The binder covered a patch of β-strands, the loops beside them and the edge of a helix on molybdenum cofactor biosynthesis protein MoaD from Bacteroidota. This surface mixed nonpolar side chains with charges of both signs. Every structure and effect below was computed from a model of the interface, not measured.

The target sequence: MDRLINFGYLSIQNCCEMITVKAFGIIAEKIKTSELMIDGIPTTDTLLGYLHQQYPELRHMKFSIAVNRKQTVGNTAIPHGAEVALLPPFSGG

The starting design, a 93-residue minibinder: SRRLVRLLLREIERLLRKFRDREMQRILRAVRRVVRKYGALPEADIPGFKRDFGRVIRRAERVVRERGTEEALSFLIDVYYVYEAMLAILRAQ

Folding the sequences together gives this model.
């Protein structure tokens, strides 16, 4: 009987903790996807560590990180449920 | 497919209502033209799409560099979303 309550609790907690990482341009090409759903990433330094371990090619690339459409500088907290964008370096044309 | 291209064109119309800035409007009209051009081809032309859309992305990147606002960054992210969506449509053909 209470399995539905426990299962619902776990589903809610997982949704609140996941972040959506969107990779654009050459970054998406290198990792062969434009979207990752990741759990357990509280900061941009933690995210970089995860990305460098899963995708070693990214260790040698410059890119910037935007959290909820705000550019980040240095290690920055990532709220639960955040949209995180990995942007190629701006070249201005 | 033509259905997915039509949905993407509707999203571009939403972006034209979202971003009221004159230069952002000009860039979004260029986005619309590129999506219409490559969506109308009988065969996917991914290299051509990347080339033509790449010029539009560079214009959007200049807006971010010149203004440095959250709106300009949000705009660039949405332009990239359209790029990745159209690329996915073309790859599915």
């Amino acid at each position: 009987m209470d399995r539905l309550i426990n299962f619902g609790y776990l589903s809610i907690q997982n949704c609140c903790e996941m972040i959506t990482v969107k990779a654009f341009g050459i970054i998406a090409e290198k990792i062969k996807t434009s979207e990752l759903m990741i759990d357990g990433i509280p900061t941009t330094d933690t995210l970089l560590g995860y990305l460098h371990q899963q995708y070693p090619e990214l260790r040698h690339m410059k890119f910037s990180i935007a959290v909820n459409r705000k550019q980040t500088v240095g290690n920055t907290a990532i709220p639960h449920g955040a949209e995180v964008a990995l942007l190629p370096p701006f070249s201005g044309g | 497919s033509r259905r997915l291209v039509r949905l993407l064109l509707r999203e571009i119309e939403r972006l034209l209502r979202k971003f009221r800035d004159r230069e952002m409007q000009r860039i979004l009209r260029a986005v619309r033209r590129v999506v219409r051009k490559y969506g109308a081809l009988p065969e996917a032309d991914i290299p051509g799409f990347k080339r033509d859309f790449g010029r539009v992305i560079r214009r959007a990147e200049r807006v971010v560099r010149e203004r440095g606002t959250e709106e300009a960054l949000s705009f660039l992210i949405d332009v990239y979303y359209v790029y990745e969506a159209m690329l996915a449509i073309l790859r599915a053909q």

The binder met the target mainly through its fourth helix, with further contacts from its third. Each trial edited the best design so far, the incumbent, and was compared with it.

Trial 1 made L73D in helix 4, where the leucine rested against target K70 and Q71. Computed binding went down sharply, and the binder could no longer be placed reliably. A nearby lysine might seem to invite an acid, but the leucine probably used the hydrocarbon parts of these side chains, which aspartate covers poorly.

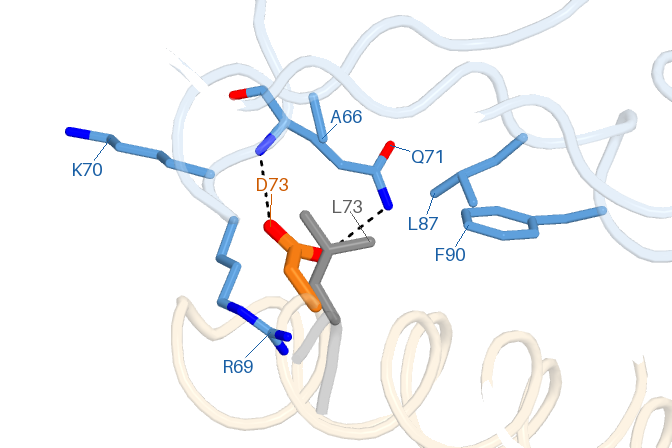
L73D, with the old side chain in gray, the new one in orange, and target residues including K70 and Q71 in blue. The close-ups each come from a single predicted structure, whose polar contacts are dashed; the text follows the consensus of the predictions, so the two can differ.

Trial 2 tested E70Y+I77D in helix 4. E70 had touched target K70, while I77 lay against target F24, R69 and A85. The pair was predicted to be very harmful, leaving the arrangement of the complex uncertain. Burying a charge in place of isoleucine was a likely cost, although E70Y may have contributed.

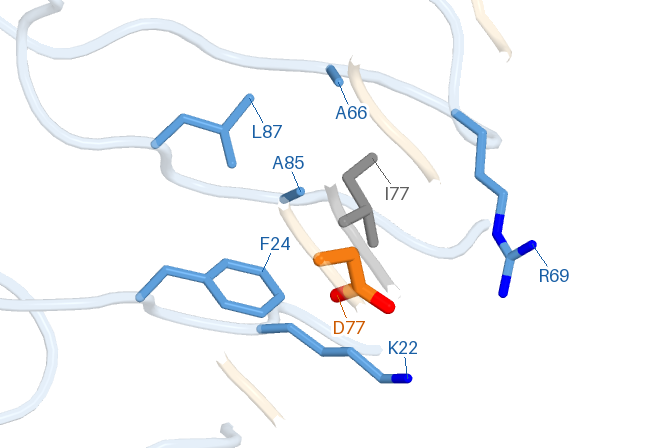
I77D among target F24, R69, A85 and L87.

Trial 3, S74Y+E84F, put aromatic rings at two polar positions of helix 4. S74 had hydrogen-bonded to target R69 through both backbone and side chain; E84 had contacted target F24 and bonded to the backbone of G25. Computed binding fell steeply, and no dependable complex emerged. Either ring could have crowded the interface while removing a hydrogen bond.

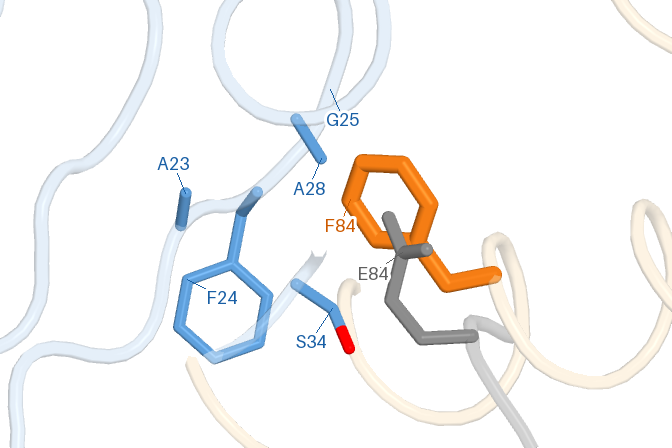
E84F beside target A23, F24 and G25.

Trial 4 made K50R in helix 3, where the lysine formed a salt bridge with target E29. The edit was predicted to be deleterious. Arginine kept the bridge, but binder I77 lost contact with target F24. The local contacts did not explain the decline, though keeping the charge was evidently not enough.

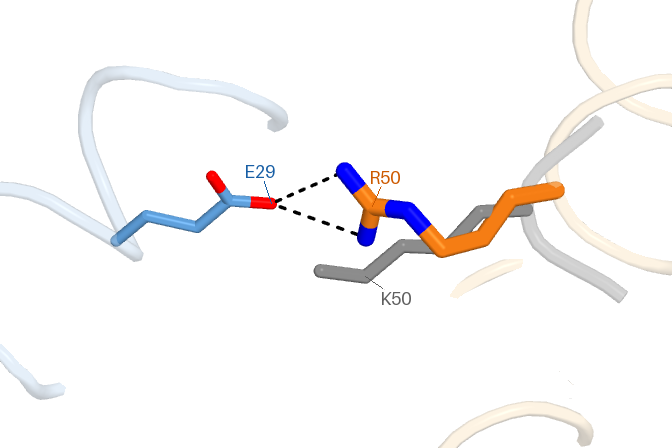
K50R next to target E29.

Trial 5, K50L+Y81H, replaced that same lysine along with a helix 4 tyrosine that lay against target K22 and F24 and hydrogen-bonded to target E83. Computed binding dropped greatly, with no trustworthy placement of the binder. Leucine cannot form a salt bridge and histidine has less reach than tyrosine, so both edits were plausible causes.

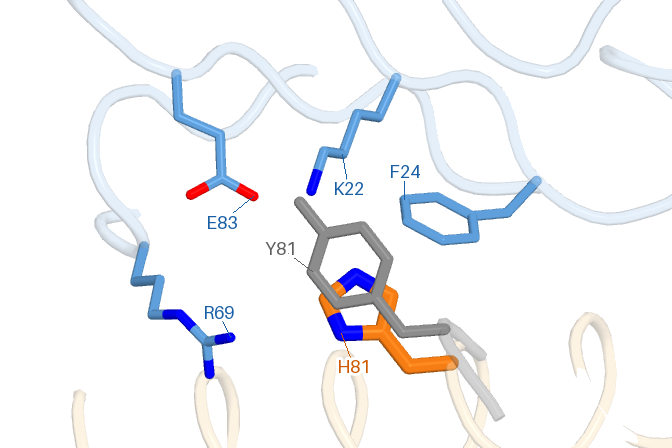
Y81H near target K22, F24 and E83.

Trial 6 combined V64R+S74W. V64, in helix 3, had touched target F90, and S74 had bonded to target R69. The combination was predicted to be strongly deleterious, and the binding geometry became uncertain. Arginine brought charge to a nonpolar contact, while tryptophan, like tyrosine before it, may have been too large for the serine's place.

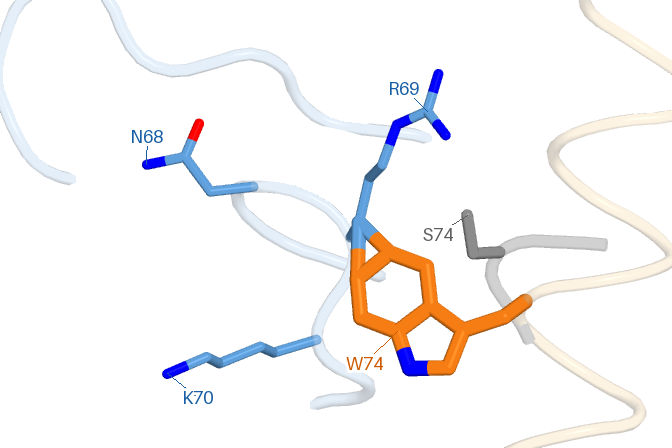
S74W alongside target N68, R69 and K70.

Trial 7 tried R58Q+D78E. R58, in helix 3, had only grazed target G93, whereas D78, in helix 4, formed a salt bridge with target R69. Computed binding went far down, and the model found no convincing fit. Glutamate's extra carbon may have misaligned the bridge, but this trial alone could not separate the edits.

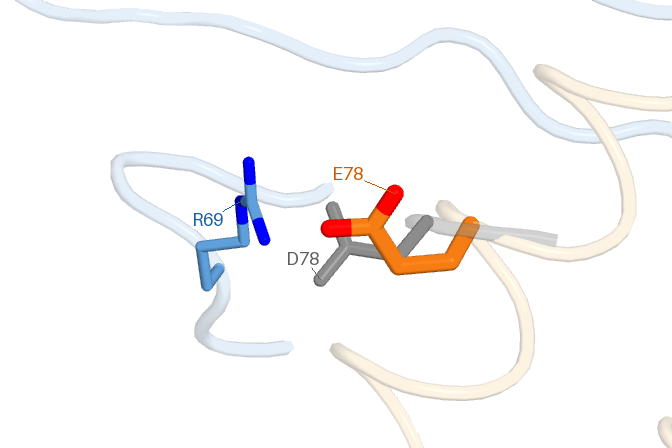
D78E beside target R69.

Trial 8, D78G+Y81K, changed the aspartate paired with target R69 and the tyrosine spanning target K22, F24 and E83. It was predicted to be very harmful and gave no reliable structure of the complex. Glycine removes the charge and tends to loosen helices, while the new lysine lacked a ring and may have been repelled by target K22.

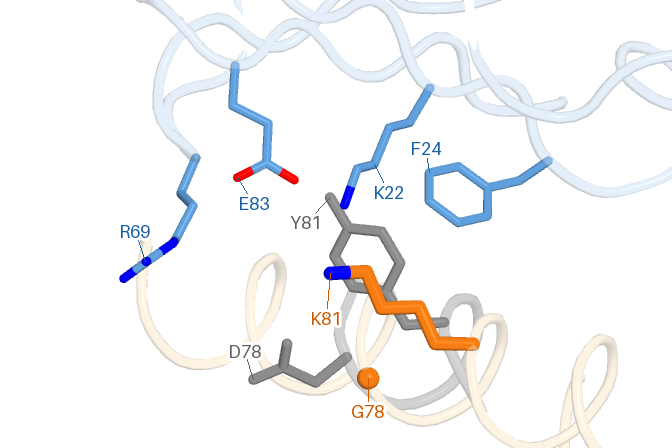
Y81K and D78G with target K22, F24, R69 and E83.

Trial 9 made V31A+R58Q. V31, in helix 2, had no lasting contact with the target, and R58 just brushed target G93. Computed binding went up, and this variant replaced the starting design as the incumbent. Neither new residue touched the target consistently, so the contacts did not explain the gain or show which edit supplied it. The result did make D78E the likelier cause of the loss in trial 7.

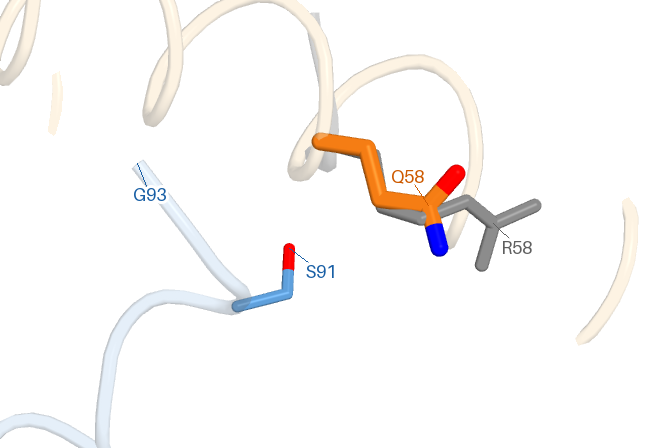
R58Q near target S91 and G93.

Trial 10 introduced D78Y+Y83L in helix 4. D78 had bridged to target R69, and binder Y83 had lightly touched target G25. The edits were predicted to be highly deleterious, leaving the binder's position unresolved. Loss of the salt bridge would fit the earlier results at position 78, though Y83L was never tested alone.

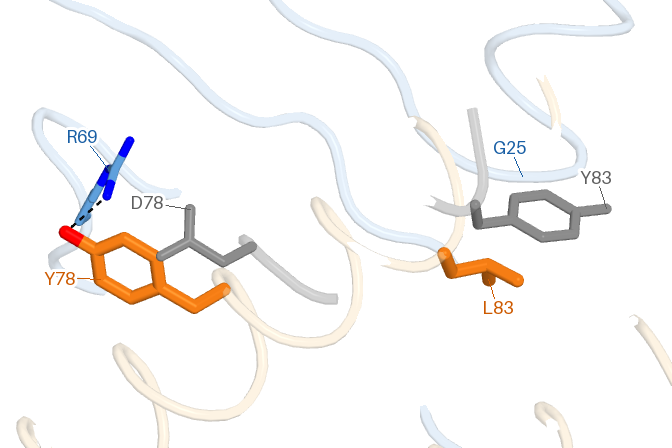
D78Y and Y83L with target R69 and G25.

Trial 11 made R91H near the end of helix 4, where the arginine formed a second salt bridge to target E29. Computed binding went down. Histidine made no persistent contact, and binder I77 came away from target F24. Being shorter and mostly uncharged, histidine probably could not stand in for arginine.

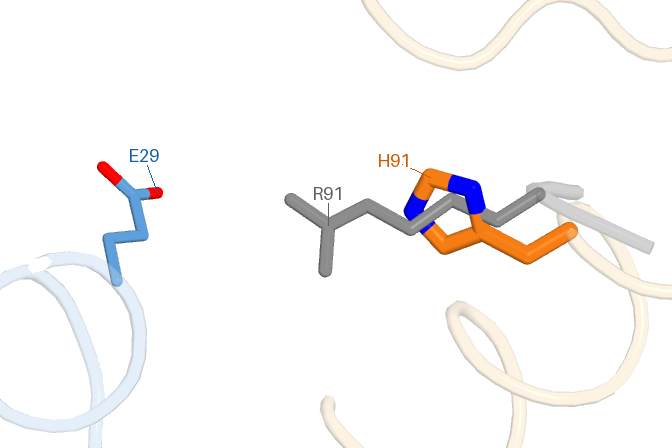
R91H beside target E29.

Trial 12 replaced the same partner of target E29 through R91N. This was predicted to be very harmful. Asparagine did not engage the target, binder S74 lost its close fit against target R69, and binder I77 shifted from target F24 to L87. Together, these two single edits suggested that position 91 needed a long, positive side chain.

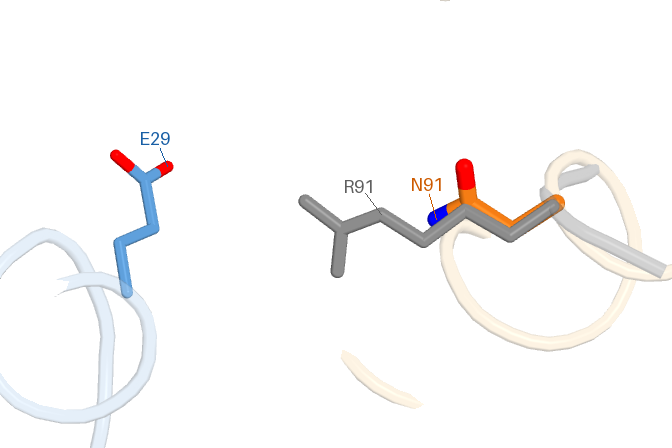
R91N beside target E29.

Trial 13 tested R65K+E84N. In the incumbent, R65 of helix 3 lay against target F90 and hydrogen-bonded to the backbone of target S91 and G92, while E84 touched target F24 and bonded to the backbone of G25. The pair was predicted to be beneficial, and both edits joined the incumbent. K65 kept only the contact with target F90. N84 still touched target F24 but now bonded to the backbone of A23, and binder I77 traded target F24 for L87. A shorter, neutral amide may have suited this stretch of backbone better than an acid, although neither edit was isolated.

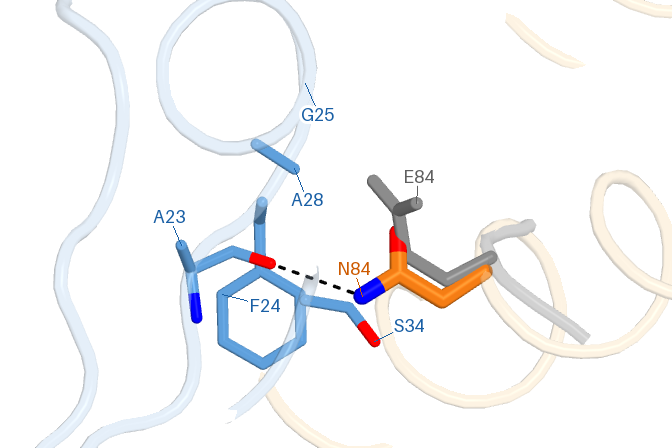
E84N next to target A23, F24 and G25.

Trial 14 made Y80W in helix 4, where the tyrosine sat against target F24, L87 and P88. Computed binding went up, and the edit was carried forward. Tryptophan contacted target F24, G25 and P88, while binder E61 lost one hydrogen bond to target S91. The broader ring probably covered this largely nonpolar patch more fully.

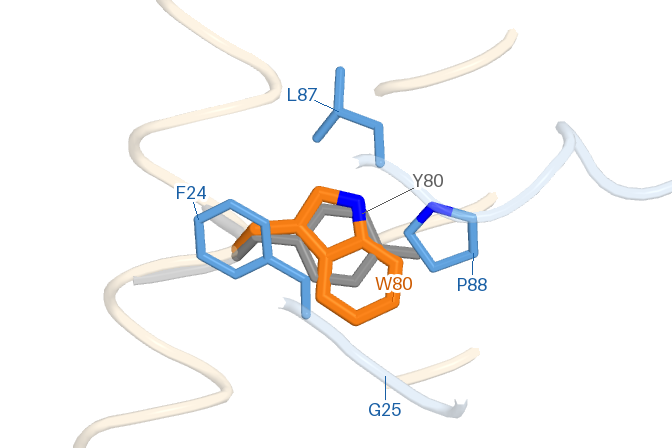
Y80W among target F24, G25, L87 and P88.

Trial 15, E61K+L76P, altered two residues touching target F90: E61 in helix 3, which still bonded to the backbone of target S91, and L76 in helix 4. The variant was predicted to be severely deleterious and could not be positioned with confidence. Proline likely disrupted the main binding helix, and the charge reversal may have added to the cost.

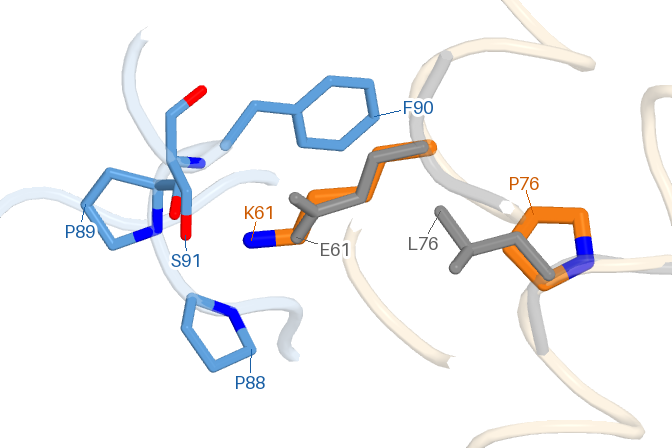
E61K and L76P, laid onto the earlier design's pose, near target P88, P89, F90 and S91.

Trial 16 made S74E, replacing the serine that nestled against target R69 and hydrogen-bonded to it. Computed binding went down steeply. Despite its opposite charge, glutamate scarcely reached that arginine; binder Y81 now leaned on target R69, and binder I77 lost target A85. As with tyrosine and tryptophan, the side chain was probably too large for such a close approach.

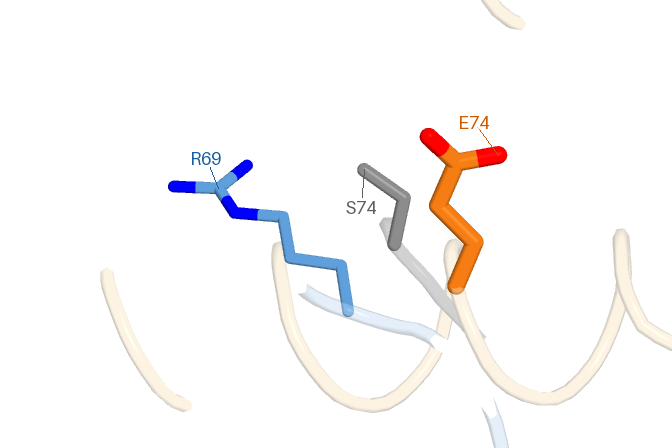
S74E next to target R69.

Trial 17 combined E61I+R91Y. E61 had contacted target F90 and the backbone of target S91, and binder R91 had paired with target E29. The edits were predicted to be harmful. Isoleucine stayed against target F90 without the hydrogen bond, tyrosine found no stable partner, and binder S74 fitted less closely against target R69. The missing salt bridge was again a likely cause, with the share of E61I unknown.

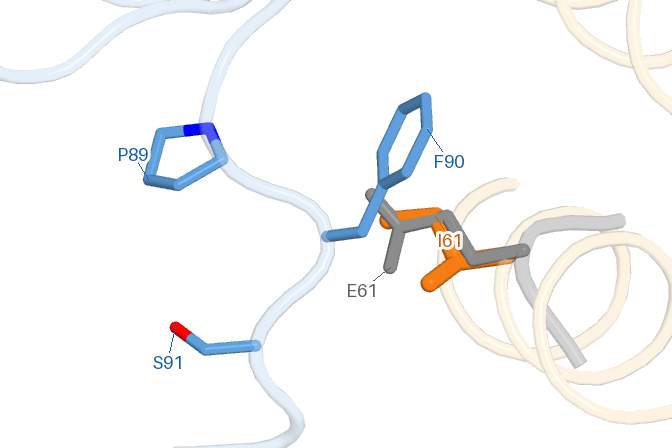
E61I near target P89, F90 and S91.

Trial 18, K65R+D78L, restored arginine where lysine touched target F90 and replaced the aspartate paired with target R69. Computed binding fell greatly. R65 only skimmed target F90 and S91, L78 made no lasting contact, and binder S74 lost both its hydrogen bonds and its packing with target R69. The aspartate may have held that arginine in place for the serine, though K65R could also have mattered.

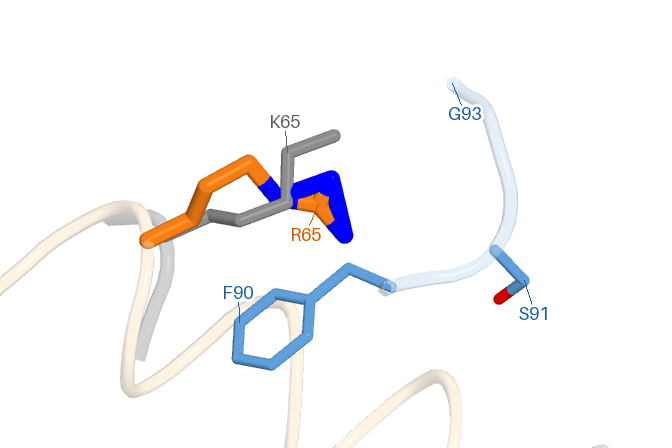
K65R near target F90, S91 and G93.

The best design overall was the incumbent from trial 14, carrying V31A+R58Q+R65K+Y80W+E84N. Its computed binding was far above that of the start, and its interface was confidently predicted, with binder Q58 now resting against target S91.

The final sequence: SRRLVRLLLREIERLLRKFRDREMQRILRAARRVVRKYGALPEADIPGFKRDFGRVIQRAERVVKERGTEEALSFLIDVWYVYNAMLAILRAQ

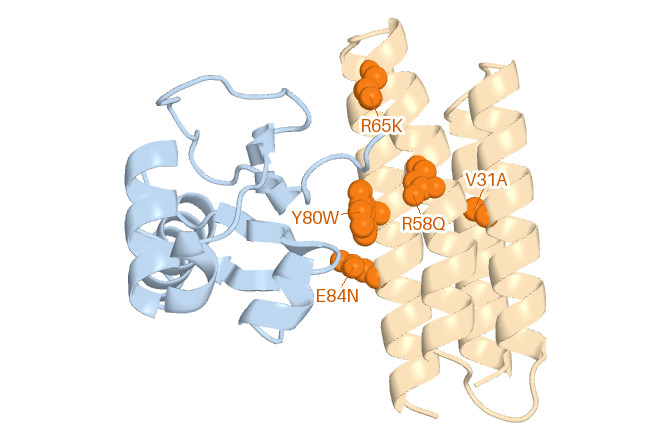
The whole final complex, with the target in pale blue, the binder in pale orange and the side chains that differ from the start as orange spheres.

The predictions favored a binder whose fourth helix laid nonpolar and aromatic side chains across target F24, A85, L87 and P88. That meant isoleucine at 77, tryptophan over tyrosine at 80, and tyrosine at 81, which also hydrogen-bonded to target E83. Beside these, binder L73 covered target K70 and Q71, while binder E61, V64, K65 and L76 gathered around target F90. Asparagine at 84 with lysine at 65 was favored as a pair, as was alanine at 31 with glutamine at 58.

At the charged sites, the predictions favored a small serine at 74 and an aspartate at 78 facing target R69, although position 78 was only ever changed alongside another. Target E29 was best served by lysine at 50 and arginine at 91. The predictions argued against new charges at nonpolar contacts, bulk at 74, proline within helix 4 and the removal of salt bridges, and they cautioned that even a swap preserving charge could lower computed binding.